A minibinder against a Cyclobacteriaceae helix-turn-helix protein

The target was a helix-turn-helix protein from Cyclobacteriaceae, possibly a single domain of it.

Target sequence: MGQFKNIEFLKLVGSRIESIRKSKNLTHEILAERMDLNDVRQIGRVINAETNFSTSEIYRFSMALGVQPKELFDFEIDLKTDFNKTSE

Starting minibinder: DDEEEIAILKQYYDSVYQLYQEFQQEIANGEVDADDEASVQEFLDDMQEVMERLLERIERIIEEMQQ

Predicted complex (target, then binder):
Amino acid sequence: MGQFKNIEFLKLVGSRIESIRKSKNLTHEILAERMDLNDVRQIGRVINAETNFSTSEIYRFSMALGVQPKELFDFEIDLKTDFNKTSE
Amino acid sequence: DDEEEIAILKQYYDSVYQLYQEFQQEIANGEVDADDEASVQEFLDDMQEVMERLLERIERIIEEMQQ
């Protein structure tokens, strides 16, 4: 279903965006400016998964944050932290 | 629960695949800035990598269940 995306998945992506934004000390206003958005509130809507945001928006978020796109999907399932902590 | 983990991973795979198809459509519609084609292609490649890693994780769980 193109209209209905997995809301829990979108929440994870939004949480990832927020975590990176905070770690880089970026405001919603700065992100909106980098993304050429007229409405800063769209940043909050995406971060909180309040809209069914588009893939092109995710792409623009990765550019505005200065990260590889796969970092936006780098949550619990990828388990990179577990690999780095391997104790065998 | 391994069966529950597989179901969740399949849902995430489907979600990424849906986003991947949508992005290809947005590119075809001219809704993505084409001036940076290398970045667009890298984004597509990253989404495919995410999907491949989800499948690999599912395969490892299934293999472990068979032991």

All structures and effects described here were computed from predicted complexes, not measured.

1. The first variant was Q11F+Q66A. Binder Q11, on helix 1, only grazed target N6, and Q66, on helix 2, had no stable partner. The variant was predicted to bind worse than the starting design. It could not be placed reliably on the target, a result that the sparse contacts of the two glutamines did not explain.

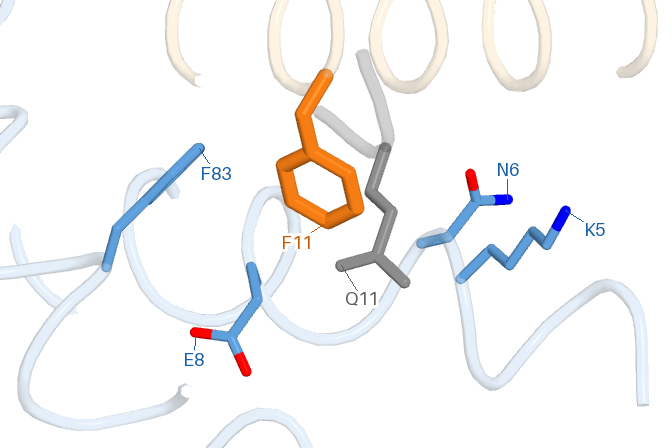
Q11F near target K5, N6, E8 and F83, with the old side chain in gray, the new one in orange and target residues in blue. In every panel, a dashed line is a polar contact in that particular model; the text goes by what most predictions agree on, which may be fewer bonds.

2. Y12W+L54W put a tryptophan on each helix. Binder Y12 had rested against target L12 and F75, while L54 made no lasting contact. Predicted binding was far better, and this became the running best. W12 kept the tyrosine's partners and added target I77, W54 reached target F73 and F75, and binder E5 and I8 also settled against I77. The broad indole rings probably covered this hydrophobic patch more fully from both sides, though their separate contributions could not be told apart.

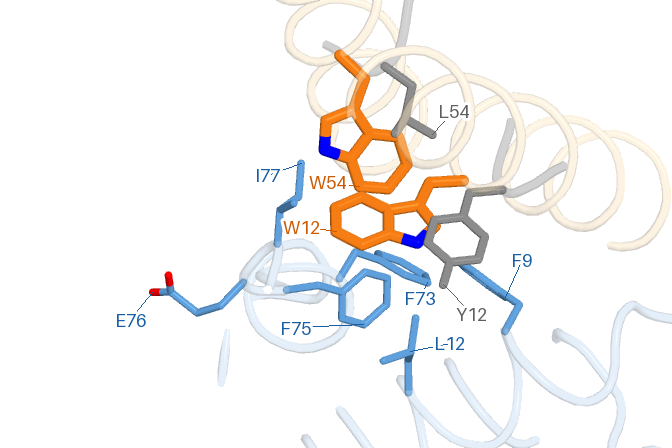
Y12W+L54W with target F9, L12, F73, F75, E76 and I77.

3. F23T+F43D replaced two phenylalanines. Binder F23, on helix 1, lay against target T55, S56 and Y59, and F43, on helix 2, against T55, I58, Y59, P69 and F73. The pair was predicted to bind far worse than the running best, and no dependable pose emerged. Threonine offers much less surface than a ring, and aspartate would bury a charge among largely nonpolar groups, so either could have been responsible.

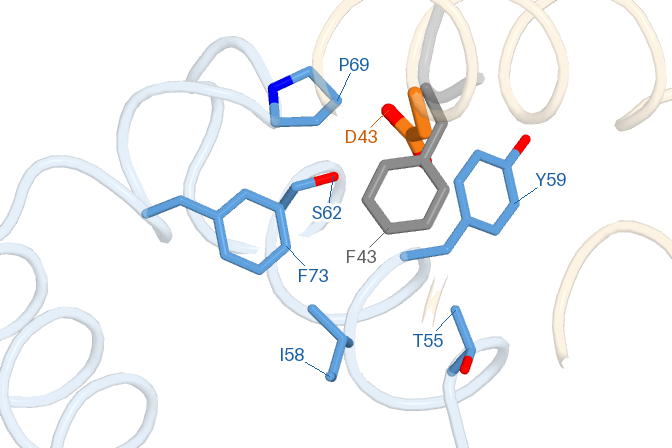
F43D laid onto the earlier design's pose, among target T55, I58, Y59, S62, P69 and F73.

4. In Q11F+V40I, both original residues were peripheral: binder Q11 brushed target N6, and V40, on helix 2, brushed Y59. This variant was expected to bind far worse. F11 did pack against target E8, F9 and L12, and I40 against T55 and Y59, but the binder shifted, taking its E5, I8 and L9 off target I77. The local gains apparently came at the expense of the overall fit.

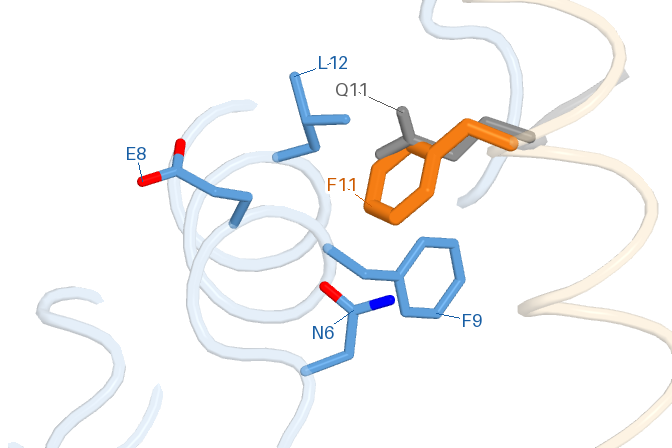
Q11F beside target N6, E8, F9 and L12.

5. W12F+F43M altered two central aromatics, binder W12 against target L12, F75 and I77, and F43 in its site between target T55, I58, Y59, P69 and F73. The prediction was for far worse binding, with no trustworthy placement. Both replacements were hydrophobic, so the loss suggested that ring size or rigid shape mattered at one or both sites.

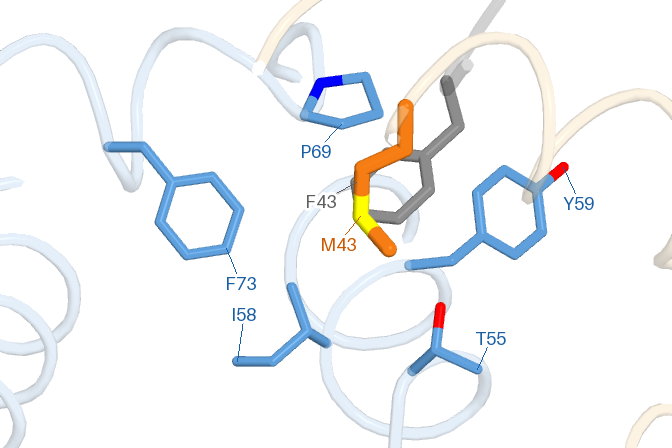
F43M among target T55, I58, Y59, P69 and F73.

6. E37P+E63A removed two glutamates from opposite ends of binder helix 2, neither in steady contact with the target. Predicted binding was about the same, and the running best was retained. The new residues also stayed clear of the interface. Proline was presumably tolerated because position 37 sat at the start of the helix, where its missing amide hydrogen costs little.

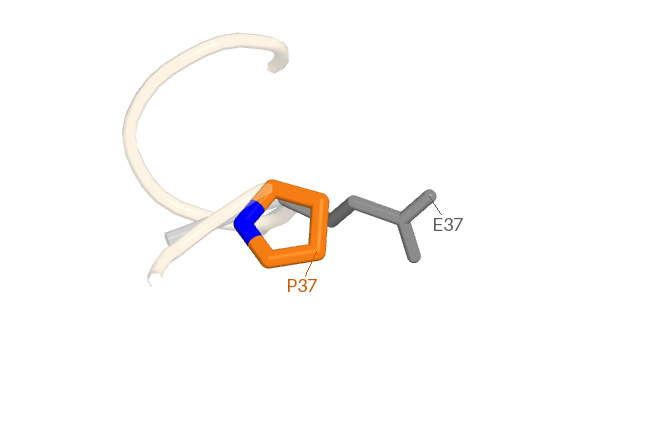
E37P, with no target residue near enough to be drawn.

7. Next came L19R+F43W. Binder L19, on helix 1, touched target K5, F9, T55, I58 and F73 and made a backbone hydrogen bond to T55, while F43 shared the last three of these partners. The variant was predicted to bind far worse, and its position on the target was uncertain. Arginine likely brought charge into a hydrophobic center, and tryptophan may have been too bulky for the neighboring site.

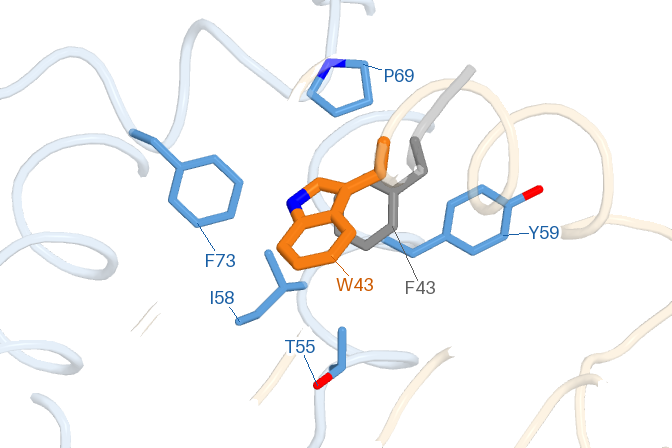
F43W laid onto the earlier design's pose, with target T55, I58, Y59, P69 and F73.

8. Q11A+Q18G shortened two glutamines on helix 1. Binder Q11 hardly reached target N6, but Q18 hydrogen-bonded to the backbone of target F4 and leaned on K5. Binding was computed to be far worse. Neither replacement held a contact, and binder E22 and E26 lost their hydrogen bonds to the backbone of target T55 and S56. Glycine may have both removed an anchor and loosened the helix, although it was not tested alone.

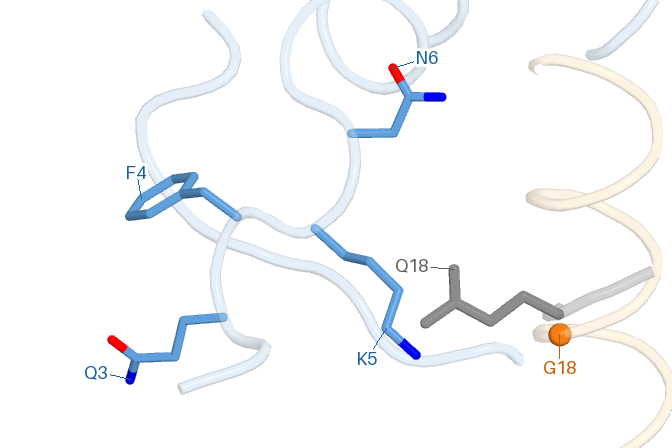
Q18G next to target Q3, F4, K5 and N6.

9. L9Y+D46E enlarged one residue on each helix. Binder L9 touched target I77, while D46 packed against P69 and K70 and hydrogen-bonded to the K70 backbone. Far worse binding was predicted. Both new side chains kept those contacts, yet binder L19 came away from target K5, T55 and I58. The extra bulk may have disturbed the seating of helix 1, but the local contacts gave no clear cause.

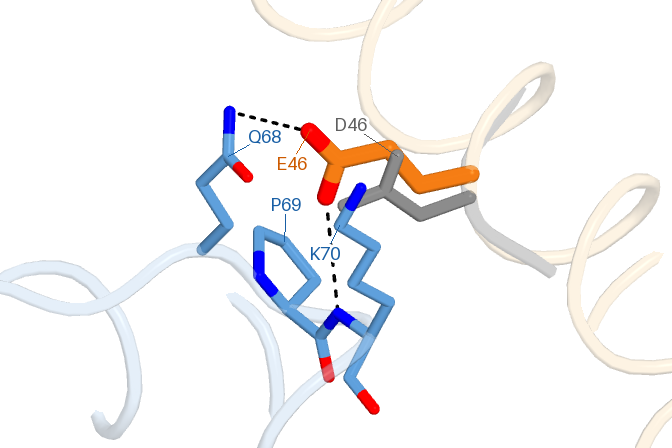
D46E beside target Q68, P69 and K70.

10. W12L+F43I made two aromatic positions aliphatic: binder W12, which covered target L12, F75 and I77, and F43, which spanned target T55, I58, Y59, P69 and F73. This too was predicted to bind far worse. As with variant 5, no reliable complex formed, again suggesting that smaller hydrophobic side chains could not replace both rings.

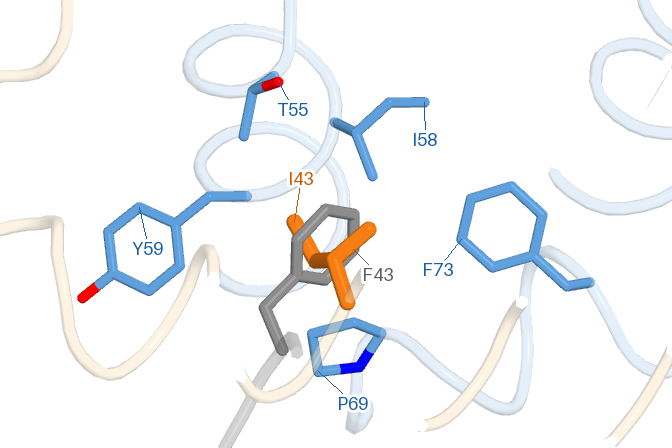
F43I with target T55, I58, Y59, P69 and F73.

11. L9W+V32H changed binder L9, which touched target I77, and V32, in the loop between the helices, which skimmed target S56 and Y59. The model had it binding worse than the running best. W9 still met I77, H32 packed on Y59, and binder R57 formed a salt bridge with target E76. However, target K5 lost binder L19 and E22, and target I58 lost L19. The gains at the edges seemingly did not repay a looser center.

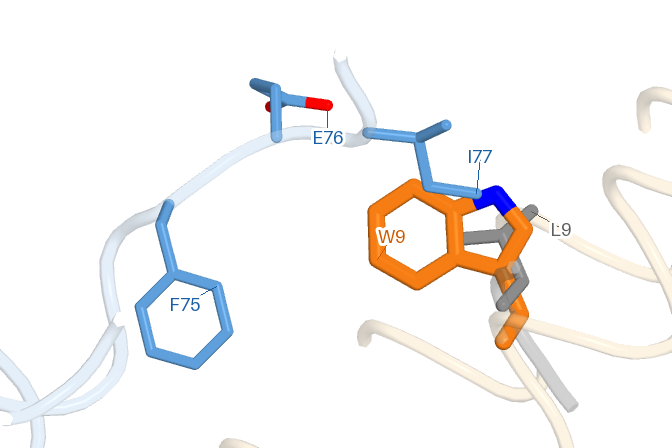
L9W near target F75, E76 and I77.

12. E5K+D46H replaced two acidic residues. Binder E5 lay against target I77, and D46 sat by target P69 and K70, hydrogen-bonded to the lysine's backbone. The variant was expected to bind far worse and had no well-defined pose. A carboxylate suits a backbone amide beside a lysine, so histidine plausibly fitted less well, but the charge reversal at position 5 could also have contributed.

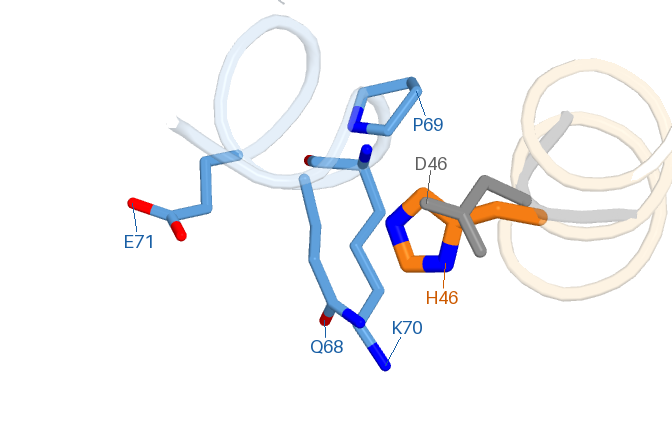
D46H laid onto the earlier design's pose, near target Q68, P69, K70 and E71.

13. In E26L+D36E, binder E26, on helix 1, had hydrogen-bonded to both the side chain and backbone of target S56, whereas D36, in the loop, only grazed Y59. Predicted binding became far worse. E36 remained marginal, L26 found no stable partner, and binder L19 and E22 parted from target K5. Leucine cannot accept hydrogen bonds, so the loss of a polar anchor at the start of that target helix was the likelier cause.

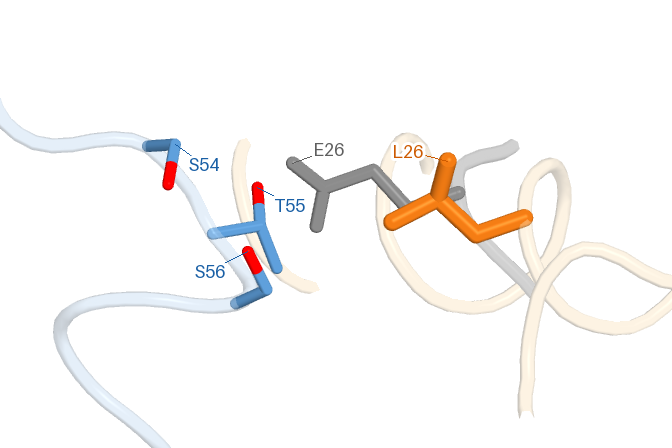
E26L by target S54, T55 and S56.

14. E22T+V32M involved the same region. Binder E22 formed a salt bridge with target K5 and hydrogen bonds to the side chain and backbone of T55, while V32 lightly touched target S56 and Y59. The result was a prediction of worse binding. T22 merely packed against T55 and M32 against S56, and binder L19 slipped off target K5 and I58. Threonine, short and uncharged, probably could not reproduce the glutamate's polar network.

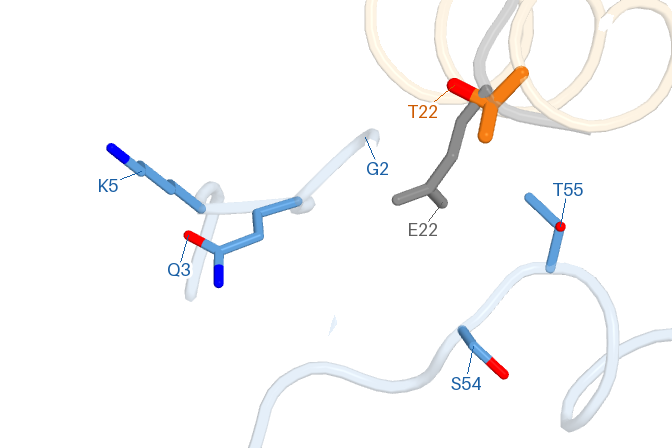
E22T with target G2, Q3, K5, S54 and T55.

15. Q18G+S39A changed binder Q18, which held the target's F4 backbone and K5, and S39, on helix 2, which touched target Y59 and M63. It was modelled as binding far worse. A39 kept only Y59, G18 kept nothing, and binder L19 and E22 lost their hold on target K5. The resemblance to variant 8 pointed toward the shared glycine, without excluding an effect of the alanine.

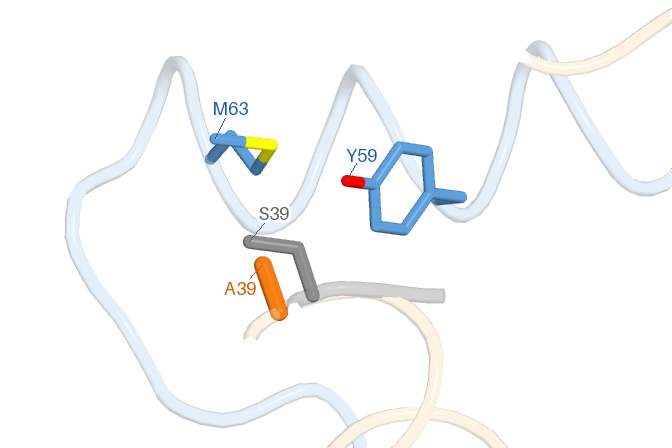
S39A against target Y59 and M63.

16. D1F+E31D altered two loop residues. Binder D1, at the N-terminus, just reached target L79 and T81, and E31 just reached S56. The variant was predicted to bind far worse, with no credible pose. Such faint original contacts did not account for so large a loss.

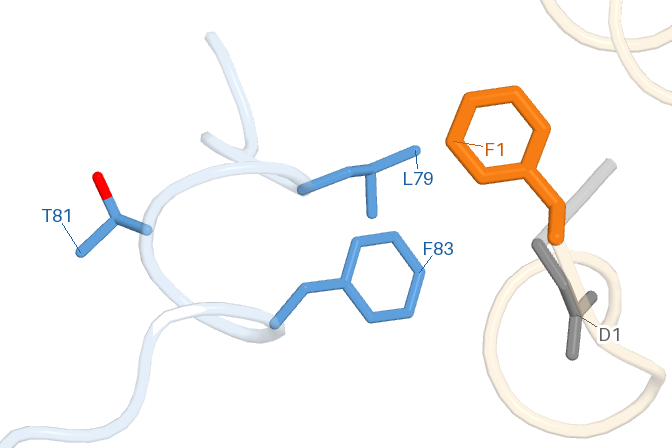
D1F near target L79, T81 and F83.

17. V16A+E49R changed binder V16, on helix 1 against target F9 and F73, and E49, on helix 2 and salt-bridged to target K70. The computed outcome was far worse binding. A16 retained only F9, R49 had no steady partner, and the binder moved, pulling its E5, I8 and L9 away from target I77. Alanine probably left a gap between the target's rings, while arginine put a like charge near the lysine.

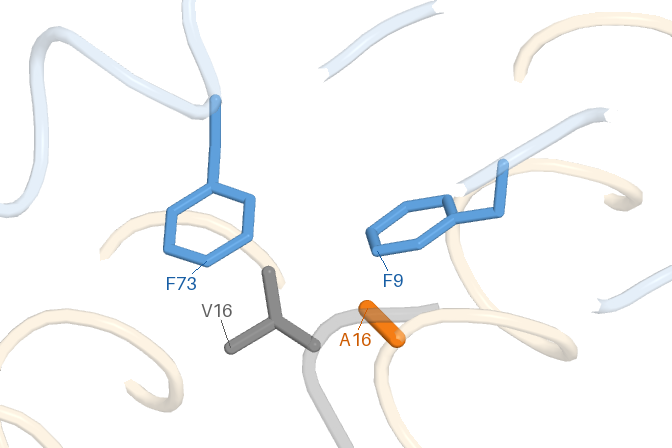
V16A with target F9 and F73.

18. Q11F+E42R paired a change at binder Q11, which grazed target N6, with one at E42, on helix 2, which hydrogen-bonded to target Q68 and touched P69. This variant was predicted to bind better and became the running best. F11 packed against target K5, E8 and F9, while R42 only brushed P69. Binder A34, D35 and S39 gained packing or hydrogen bonds with target Y59. The ring may have usefully extended the hydrophobic face, but Q11F had also appeared in the unsuccessful variants 1 and 4, so any benefit seemed to depend on the accompanying changes.

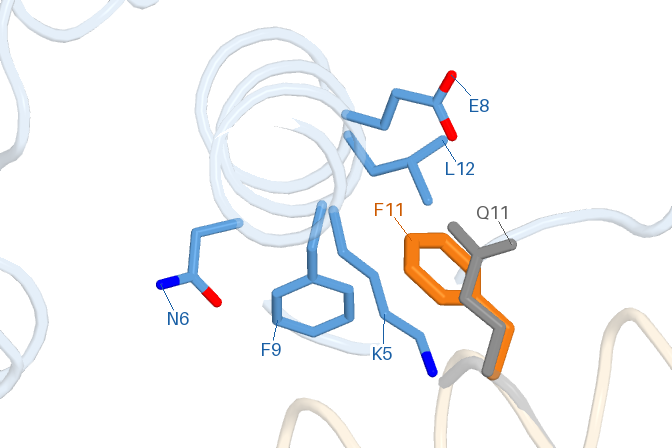
Q11F with target K5, N6, E8, F9 and L12.

The best design overall was variant 18, which carried Q11F+Y12W+E42R+L54W. It had a confidently modelled interface and was predicted to bind far better than the starting design.

Final sequence: DDEEEIAILKFWYDSVYQLYQEFQQEIANGEVDADDEASVQRFLDDMQEVMERWLERIERIIEEMQQ

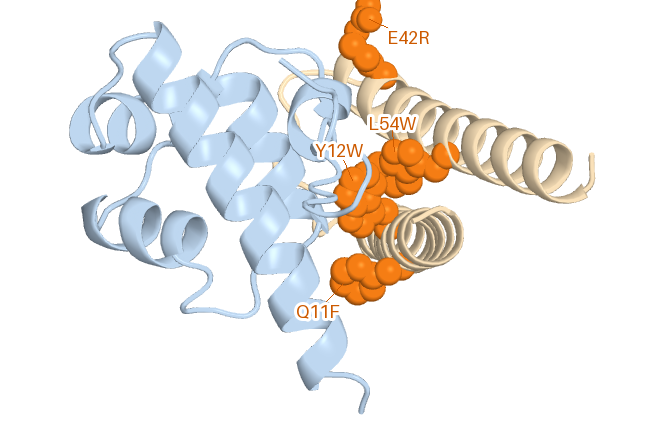
The final complex, with the target in pale blue, the binder in pale orange and the side chains that differ from the start as orange spheres.

The predictions favored a broad hydrophobic face on the binder, held in register by polar contacts. Tryptophans at binder positions 12 and 54 together covered target L12, F73, F75 and I77. Binder V16, L19, F23 and F43 continued that face over target F9, T55, I58, Y59 and P69, and every variant replacing F43 fared far worse, though always alongside a second change. At the rim, the models favored binder glutamates at 22 and 26 for hydrogen bonds to target T55 and S56, and acidic residues at 46 and 49 beside target K70. Phenylalanine at binder position 11 was favored only in company with R42.

The predictions argued against shrinking or charging the central hydrophobic residues, removing those carboxylates, or placing glycine at binder position 18. They also disfavored variants with added bulk at binder position 9, and those whose new edge contacts came with L19 lifting off target I58 or helix 1 leaving target I77.